The starting design is an antibody Fv modelled against an Arc-like DNA binding domain-containing protein. It lies along a helical stretch of the target, with the heavy chain on the earlier turns and the light chain on the later ones. All structures and binding effects here are inferred by computation, not observed in experiments.

Target: MSYLDTTELLQNQDTWKRSQVRLPNSLYQVVAKYAEDKSMSLNTAIIHLLDIGLVRETERIQSIRELKRALNEANAKMQALENQSE

Starting design: VH: EVQLLESGGGLVQPGGSLRLSCAASGFTFSRSMMSWVRQAPGKGLEWVSSISGFGIVIYYADSVKGRFTISRDNSKNTLYLQMNSLRAEDTAVYYCARHILNLPRMYYYMPVWGQGTTVTVSS VL: QAVLTQPASLSASPGASASLTCTLRSGFSVGAYPIYWYQQKPGSPPQYLLRYDSDSDKQQGSGVPSRFSGSKDASANAGILLISGLQSEDEADYYCMILHRSREVFGGGTKLTVL

Predicted starting complex, target first:
């Protein structure tokens, strides 16, 4: 069972969790600049970047699966060609 | 219980506009990627658009790009589809669908569909 | 063309088995994608049946009988939905789907006729 699906369904949808995080100064400045350039709060900027990151990580994992399957197919074809040779 | 209820369908002339809504309950709406999927009469299922949990990542089918706008209001647990410049080929039942993110395996699946709302584009 | 190809129709007798195929286009490997299956009866929305990625990574939909099962045929580059012990209520349209770059890609559907 997915960890997020079960836990998230039990929470009030209108209530956000409050959490404190510490960011390295250089990362903070980059995120703060992003927020300023887009006329949004720092909190909103962090949420936007996390939303993007979750989608991109899912797509990255799928791309790795595609590559691994393509490599396996190529290796199997090379093995079959080698077996045809004496 | 997870529920999705579409509304806003109707009869509209070509070139017209319509806004669909999908009211969601029984799950954490903001954590779900949502999609619109349509089915023309007697035809198969066609993906229309998807939107990430906070609305930042959006995808459209080529057949609707520039005409349709997907959006969401997480404070109201509602998904929207603004359809402009409607054409006869947009005639379909429109479903909203929820994607559940499985973070350990990093994939989505779509166990819940709404009941659909019918859009008819006719002179 | 189409990323997923399904035969338009299939007929089988009550009590028999039906094997519905979902073939991926060249350039897509069935081994890289979980295959999702949906059943749709006339006048109703699609209903989730199951997801199959491997024997160790699969999921039956809630309330879906165990006579519905998924598999893959790597040599045909296809996902397979097997329905054993066919019943008259299994007569429906069946759709396969994959998620590619966070977009649902559906097959054209197979109309299963029982009898």
């Amino acid at each position: 069972m997915s960890y997020l699906d079960t836990t998230e369904l039990l929470q009030n949808q209108d209530t956000w969790k409050r959490s404190q995080v510490r960011l390295p100064n250089s990362l903070y400045q980059v995120v703060a600049k992003y927020a300023e350039d887009k006329s949004m709060s720092l909190n909103t900027a962090i949420i936007h970047l996390l939303d993007i990151g979750l989608v991109r990580e899912t797509e990255r994992i799928q791309s790795i699966r595609e590559l691994k399957r393509a490599l396996n197919e190529a290796n199997a074809k090379m093995q079959a060609l080698e077996n045809q040779s004496e | 219980e997870v529920q999705l209820l579409e509304s806003g369908g109707g009869l509209v002339q070509p070139g017209g506009s319509l806004r669909l809504s999908c009211a969601a309950s029984g799950f954490t709406f903001s954590r779900s990627m949502m999609s619109w999927v349509r089915q023309a009469p007697g035809k198969g299922l066609e993906w229309v658009s998807s939107i990430s949990g906070f609305g930042i990542v959006i995808y459209y089918a080529d057949s609707v790009k520039g005409r349709f706008t997907i959006s969401r209001d997480n404070s109201k647990n509602t998904l929207y589809l603004q359809m402009n410049s409607l054409r006869a080929e947009d005639t379909a039942v429109y479903y909203c669908a929820r994607h559940i993110l499985n973070l350990p395996r990093m994939y989505y699946y779509m166990p819940v569909w709404g009941q659909g709302t019918t859009v008819t584009v006719s002179s | 063309q189409a990323v997923l190809t399904q035969p338009a129709s299939l007929s089988a007798s009550p009590g028999a088995s039906a094997s519905l195929t979902c073939t991926l286009r060249s350039g897509f490997s069935v081994g890289a994608y979980p295959i999702y299956w949906y059943q749709q009866k006339p006048g109703s929305p699609p209903q989730y049946l199951l997801r199959y990625d491997s024997d160790s990574d699969k999921q039956q939909g809630s309330g879906v009988p165990s006579r519905f099962s998924g598999s893959k045929d790597a040599s045909a580059n296809a996902g397979i939905l097997l329905i054993s012990g066919l019943q008259s209520e299994d007569e429906a349209d069946y759709y396969c789907m994959i998620l590619h770059r966070s977009r649902e890609v559906f097959g054209g559907g197979t109309k299963l006729t029982v009898l």

Binder residues carry H: for heavy or L: for light, and target residues have no prefix. Numbering runs sequentially along each chain, without an antibody scheme.

CDR-H2 gathers hydrogen bonds around D51 and rests against I47, I52 and V55, while CDR-H3 covers T58 and I61. The light chain meets a polar run that includes Q62, R65, E66 and R69. Each candidate is made from and compared with the current lead, initially the starting design.

Problem. What does H:T28S do in CDR-H1?

Solution. The candidate ranks about the same. The threonine only grazes Q11 and Q13, and the serine holds no lasting contact. The pose shifts, but there seems little here to lose, and the threonine stays.

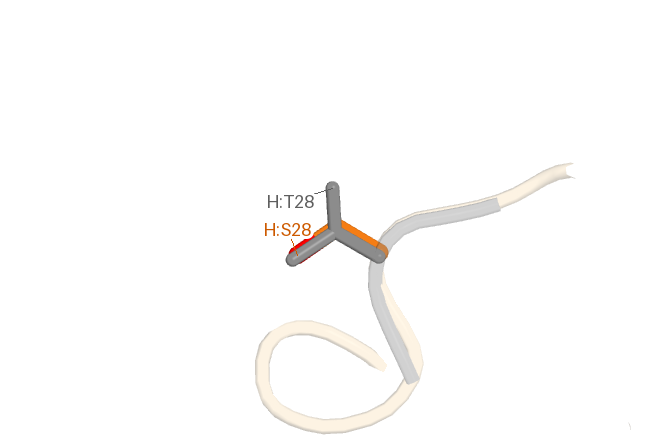
H:T28S, with the old binder laid onto the new pose, the old side chain gray and the new one orange; target residues, blue in close-ups, are too distant to be drawn here. In every panel, a dashed line is a polar contact in that particular model; the text counts only contacts that most of the models share.

Problem. How does H:L103W, a larger side chain in CDR-H3, fare?

Solution. It is predicted to be harmless, with no gain, and is not kept. The leucine leans on target L4, whereas the tryptophan finds no regular partner. That contact apparently contributes little.

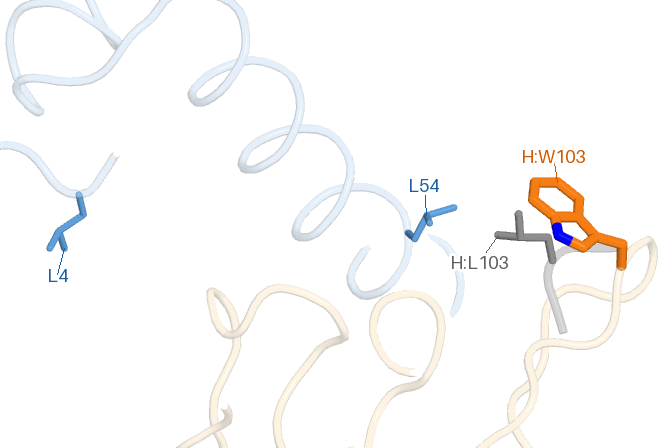
H:L103W with target residues L4 and L54.

Problem. What happens when L:S102G removes a CDR-L3 side chain?

Solution. The ranking hardly moves, so the current lead stands. The serine sits against E59 and hydrogen-bonds to it, while glycine does neither, and the pose shifts. An exposed hydrogen bond can be worth little because water replaces it, which may apply here.

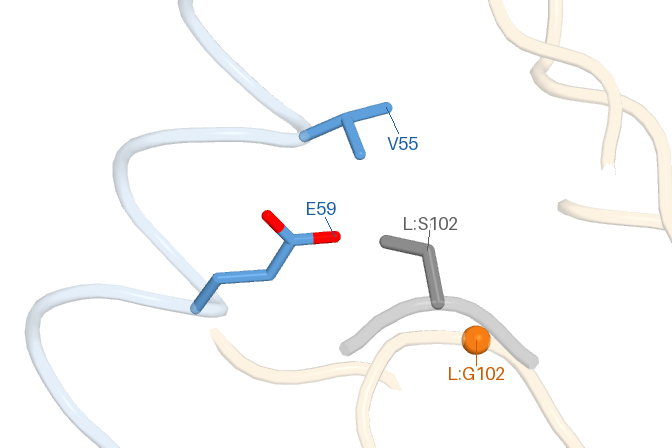
L:S102G with target residues V55 and E59.

Problem. Where does L:A32L, in CDR-L1, rank?

Solution. It ranks lower and is set aside. The alanine tucks against E66 and R69 while its backbone hydrogen-bonds to Q62. With leucine, the binder cannot be placed reliably. Crowding against the helix is plausible, though there are no dependable new contacts to confirm it.

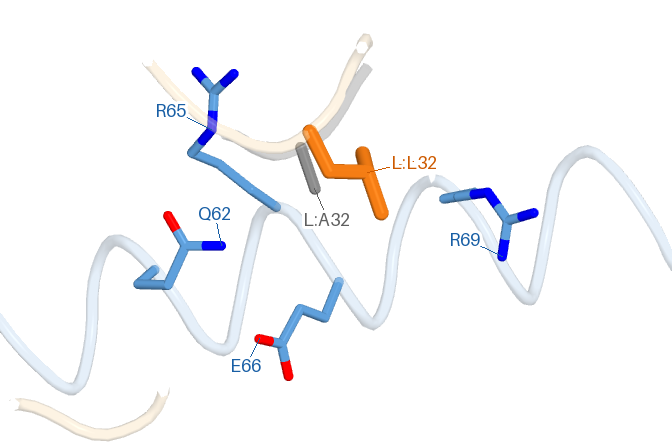
L:A32L with target residues Q62, R65, E66 and R69.

Problem. H:R105L takes a positive charge out of CDR-H3. What follows?

Solution. The candidate ranks level with the current lead, which stays. The arginine just brushes I61, and the leucine makes no consistent contact. Elsewhere, H:M106 leaves T58 and the L:G31 backbone loses its hydrogen bond to R65, but L:K72 no longer sits near the like-charged R65. These effects may offset one another.

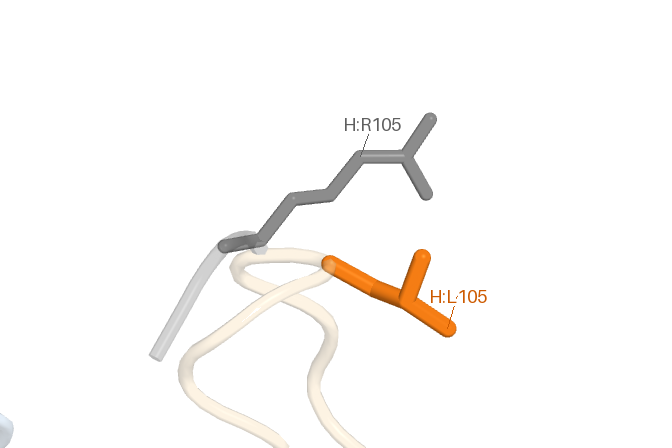
H:R105L, with no target residue near enough to draw.

Problem. What should we expect from H:S52H in CDR-H2?

Solution. It ranks far worse and is dropped. The serine hydrogen-bonds to D51, as does the backbone from H:G53 through H:I56. The histidine candidate has no trustworthy pose. A likely reading is that a small hydroxyl fits this cradle around the carboxylate, while a ring disrupts it.

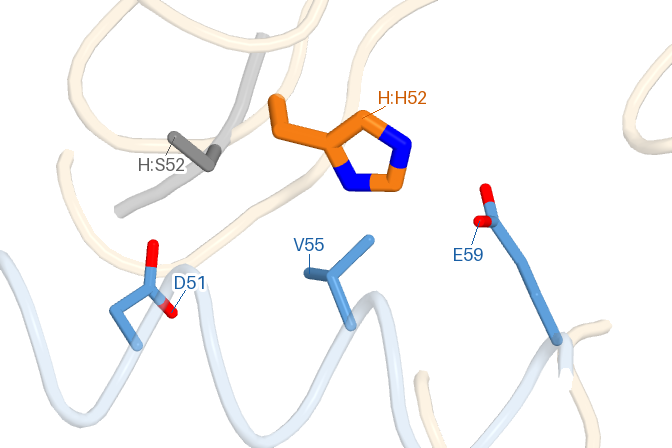
H:S52H with target residues D51, V55 and E59.

Problem. H:Y108W exchanges one aromatic residue for another in CDR-H3. How do they compare?

Solution. Tryptophan is predicted to bind better, and this candidate becomes the current lead. The tyrosine lies against T58, and the tryptophan keeps that contact while adding a hydrogen bond. Threonine offers both a methyl group and a hydroxyl, so a broad ring with an NH donor may suit it well.

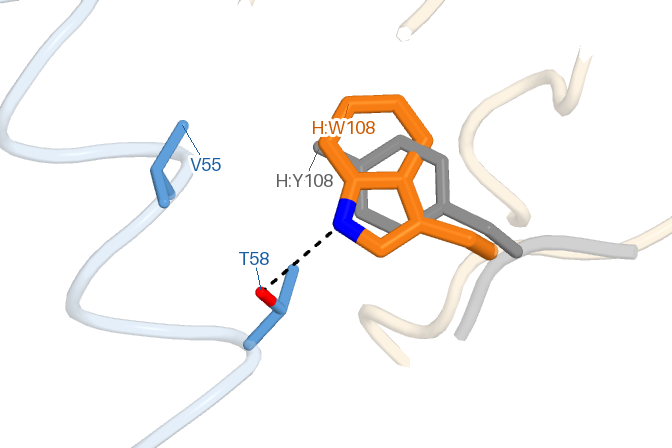
H:Y108W with target residues V55 and T58, the old binder laid onto the new pose.

Problem. How does CDR-H2 respond to H:G55Y?

Solution. The substitution is predicted to be harmful, so glycine remains. Its backbone hydrogen bond to D51 gives way to a tyrosine that only skims L9 and D51. H:I56 stops packing against D51, L:G31 and L:A32 lose contacts with R65, and L:R51 brings a like charge near R65. Glycine probably permits a turn that tyrosine distorts.

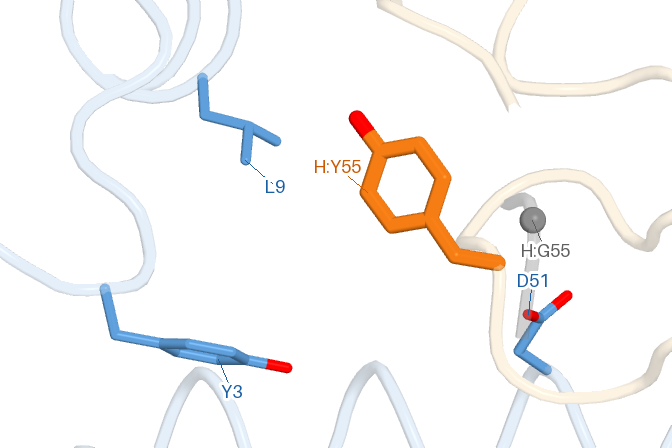
H:G55Y with target residues Y3, L9 and D51.

Problem. L:S29F replaces a hydroxyl with a ring in CDR-L1. What is the effect?

Solution. Predicted binding is about unchanged, and the serine stays. It hydrogen-bonds to E73, bonds through its backbone to E66 and touches R69. In a shifted pose, phenylalanine instead lies across R69, A70 and E73. The added packing may repay the lost bonds.

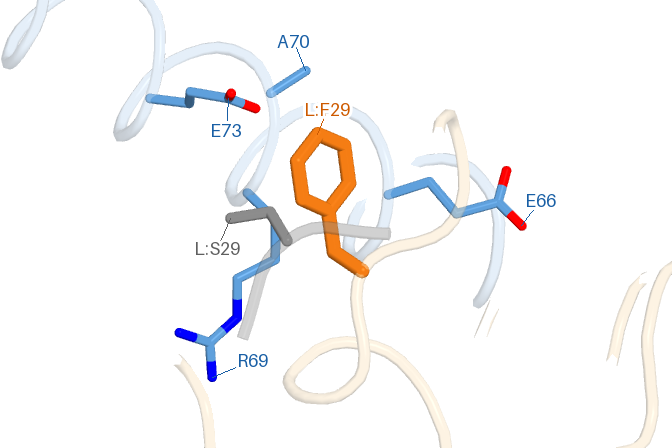
L:S29F with target residues E66, R69, A70 and E73.

Problem. What about H:G53M, at another CDR-H2 glycine?

Solution. This candidate ranks higher and takes over as the current lead. The backbone hydrogen bond to D51 survives, and the methionine reaches target L54. H:S30 also gains a hydrogen bond to D14. A flexible, nonpolar side chain seems able to cover the leucine without disturbing the loop.

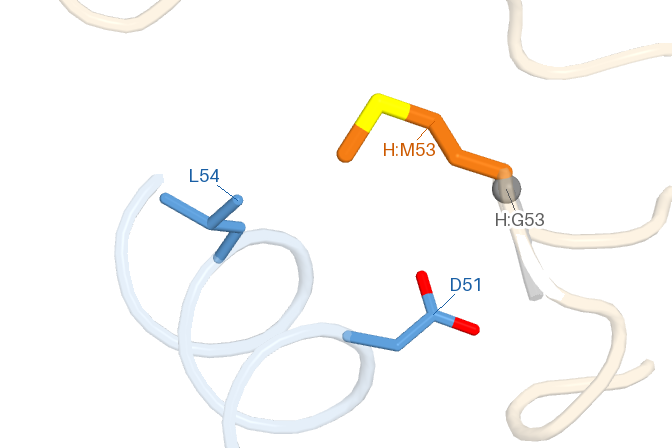
H:G53M with target residues D51 and L54, the old binder laid onto the new pose.

Problem. How does L:G31P play out in CDR-L1?

Solution. It ranks no higher or lower and is not adopted. The glycine backbone hydrogen-bonds to R65 and R69, while proline makes only glancing contact with them. The contacts do not explain why this loss is tolerated.

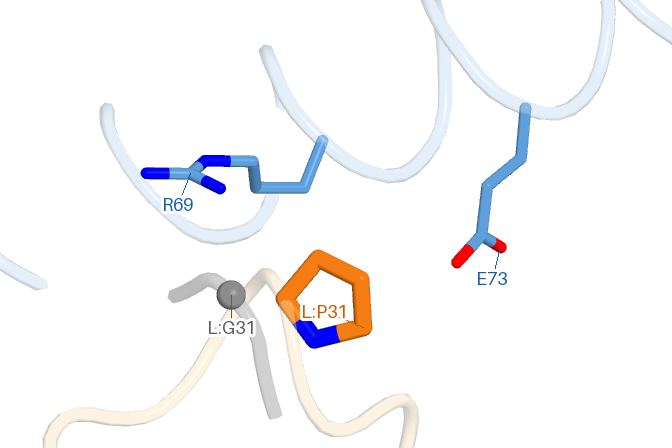
L:G31P with target residues R69 and E73.

Problem. L:A32Q puts a polar side chain in place of the CDR-L1 alanine. Where does it land?

Solution. It ranks worse, and alanine is retained. The glutamine keeps the backbone bond to Q62 and the contact with E66, but rests on A70 in place of R69. Since both leucine and glutamine rank lower, size is a likelier cause than polarity.

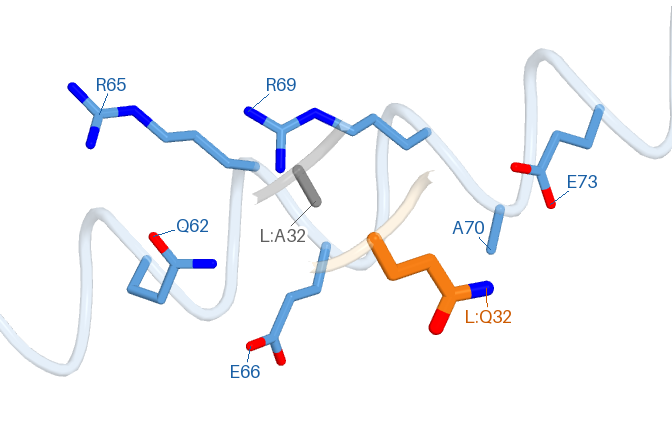
L:A32Q with target residues Q62, R65, E66, R69, A70 and E73.

Problem. What comes of L:R101K in CDR-L3?

Solution. The two designs rank alike, so arginine stays. Either residue makes only marginal contact with E59, and the positive charge is preserved, so the target presumably sees little difference.

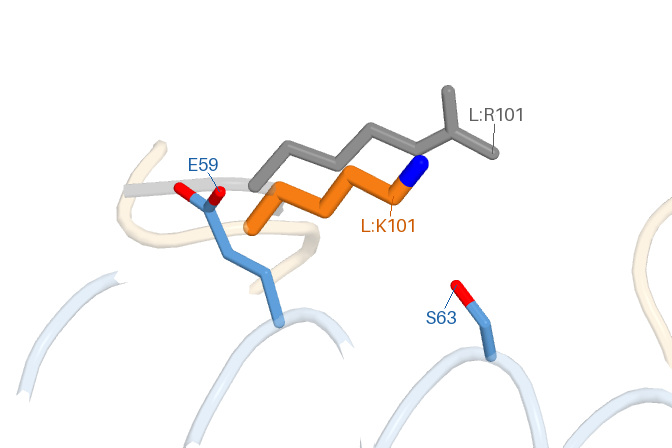
L:R101K with target residues E59 and S63.

Problem. H:S30D introduces an acid into CDR-H1. How does it rank?

Solution. It ranks about even and is not carried forward. The serine touches and hydrogen-bonds to D14, while aspartate has no stable partner. Meanwhile H:F54 picks up target L9. Either this compensates or the D14 contact matters little.

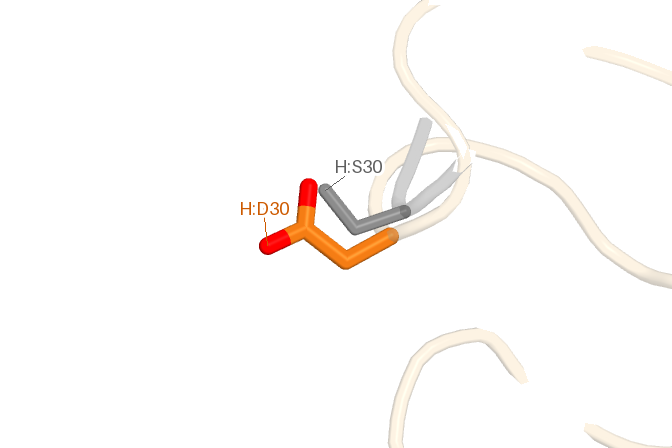
H:S30D, the old binder laid onto the new pose, with no target residue close enough to appear.

Problem. What does L:H100R do in CDR-L3?

Solution. It is predicted to be helpful and joins the current lead. The histidine, in the design being replaced, scarcely reaches E66, whereas arginine forms a salt bridge with it. The backbones of L:L99 and L:R101 gain hydrogen bonds to Q62 as L:A32 loses its own. Longer reach and a dependable positive charge probably help seat the loop.

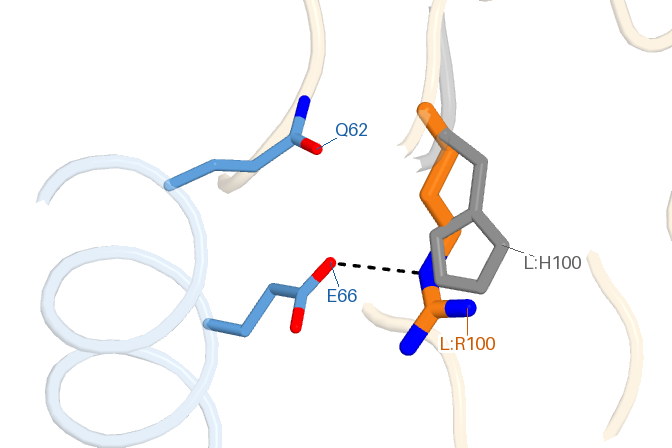
L:H100R with target residues Q62 and E66.

Problem. How does L:D53T, in CDR-L2, compare?

Solution. The candidate is predicted to bind worse and is discarded. The aspartate forms a salt bridge with R65, while the neutral threonine keeps no contact. The backbone bonds from L:G31 and L:A32 to R65 also disappear. L:S29 gains packing against R69 and L:K72 is no longer near R65, but these changes apparently cannot make up the loss.

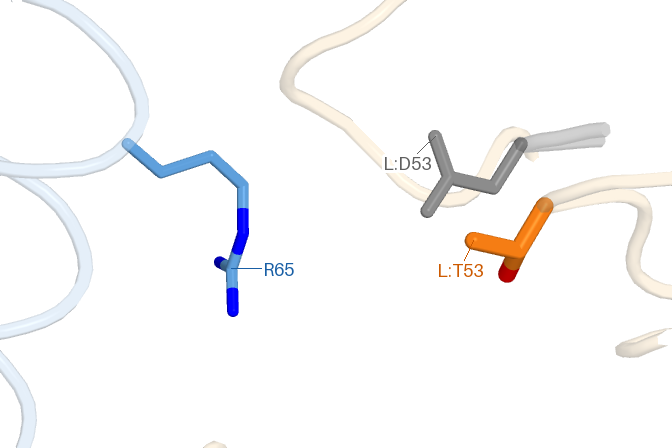
L:D53T with target residue R65.

Problem. L:Y33N swaps a phenol for an amide in CDR-L1. What results?

Solution. It ranks lower, so tyrosine stays. The tyrosine both lies against E66 and hydrogen-bonds to it, whereas asparagine bonds to Q62. L:S29 loses its bond to E73, and L:A32 loses its backbone bond to R65 and its packing against R69. The ring may brace the whole loop.

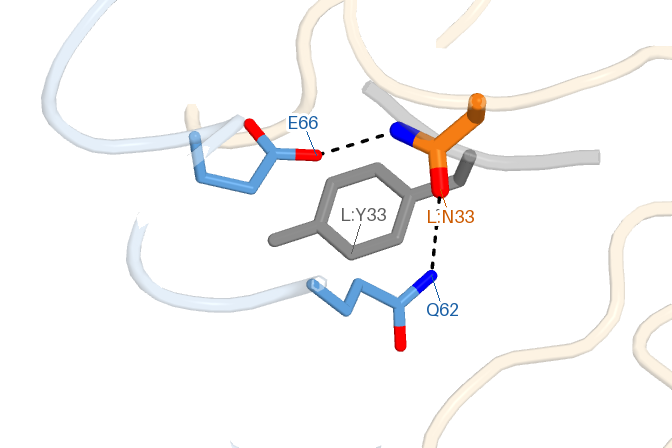
L:Y33N with target residues Q62 and E66.

Problem. What does H:F54H change in CDR-H2?

Solution. The substitution is predicted to be neutral and is not kept. Histidine preserves the packing against I47 and D51 and the backbone bond to D51, suggesting that either ring serves. New hydrogen bonds link the H:G26 backbone to N12, H:T28 to the Q11 backbone and L:R101 to Q62, without lifting the ranking.

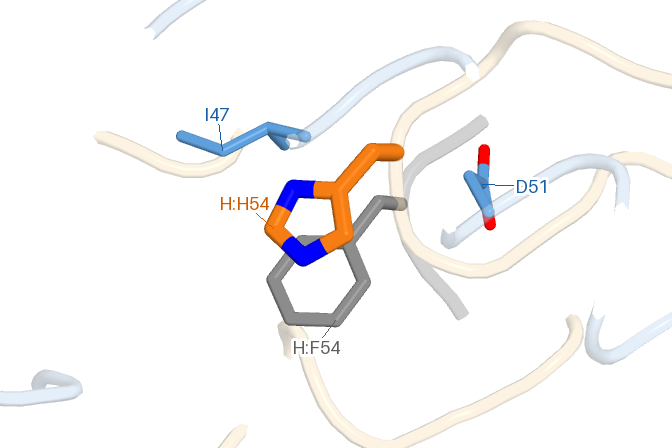
H:F54H with target residues I47 and D51.

The best design overall carries H:Y108W, H:G53M and L:H100R. It ranks far better than the start, and its interface is predicted with moderate confidence.

Final design: VH: EVQLLESGGGLVQPGGSLRLSCAASGFTFSRSMMSWVRQAPGKGLEWVSSISMFGIVIYYADSVKGRFTISRDNSKNTLYLQMNSLRAEDTAVYYCARHILNLPRMYWYMPVWGQGTTVTVSS VL: QAVLTQPASLSASPGASASLTCTLRSGFSVGAYPIYWYQQKPGSPPQYLLRYDSDSDKQQGSGVPSRFSGSKDASANAGILLISGLQSEDEADYYCMILRRSREVFGGGTKLTVL

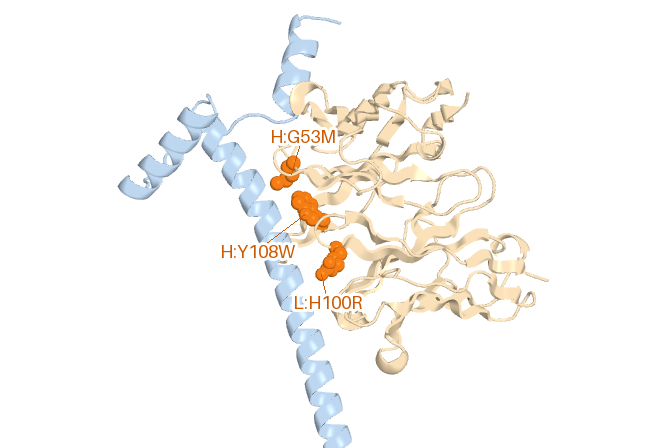
The whole final complex, with the target pale blue, the binder pale orange and the side chains that differ from the start as orange spheres.

What, then, does this target want from a binder? Around D51, the predictions favor a compact cradle of hydrogen bonds, with serine at H:52 and glycine at H:55. Beside it they favor nonpolar cover: methionine at H:53 against L54, and a ring, phenylalanine or histidine, at H:54 against I47. H:I56 and H:V57 extend that packing, though neither is varied. Over T58 they prefer tryptophan at H:108, whose packing persists in the final model although its hydrogen bond does not.

Further along the helix, the predictions favor complementary charges, with aspartate at L:53 for R65 and arginine at L:100 for E66, supported by tyrosine at L:33 and a small alanine at L:32. The changes to avoid are added bulk at H:52, H:55 or L:32, and loss of the acid at L:53 or the ring at L:33. The substitutions tried at lightly engaged positions such as H:28, H:103 and H:105 leave predicted binding much as it is.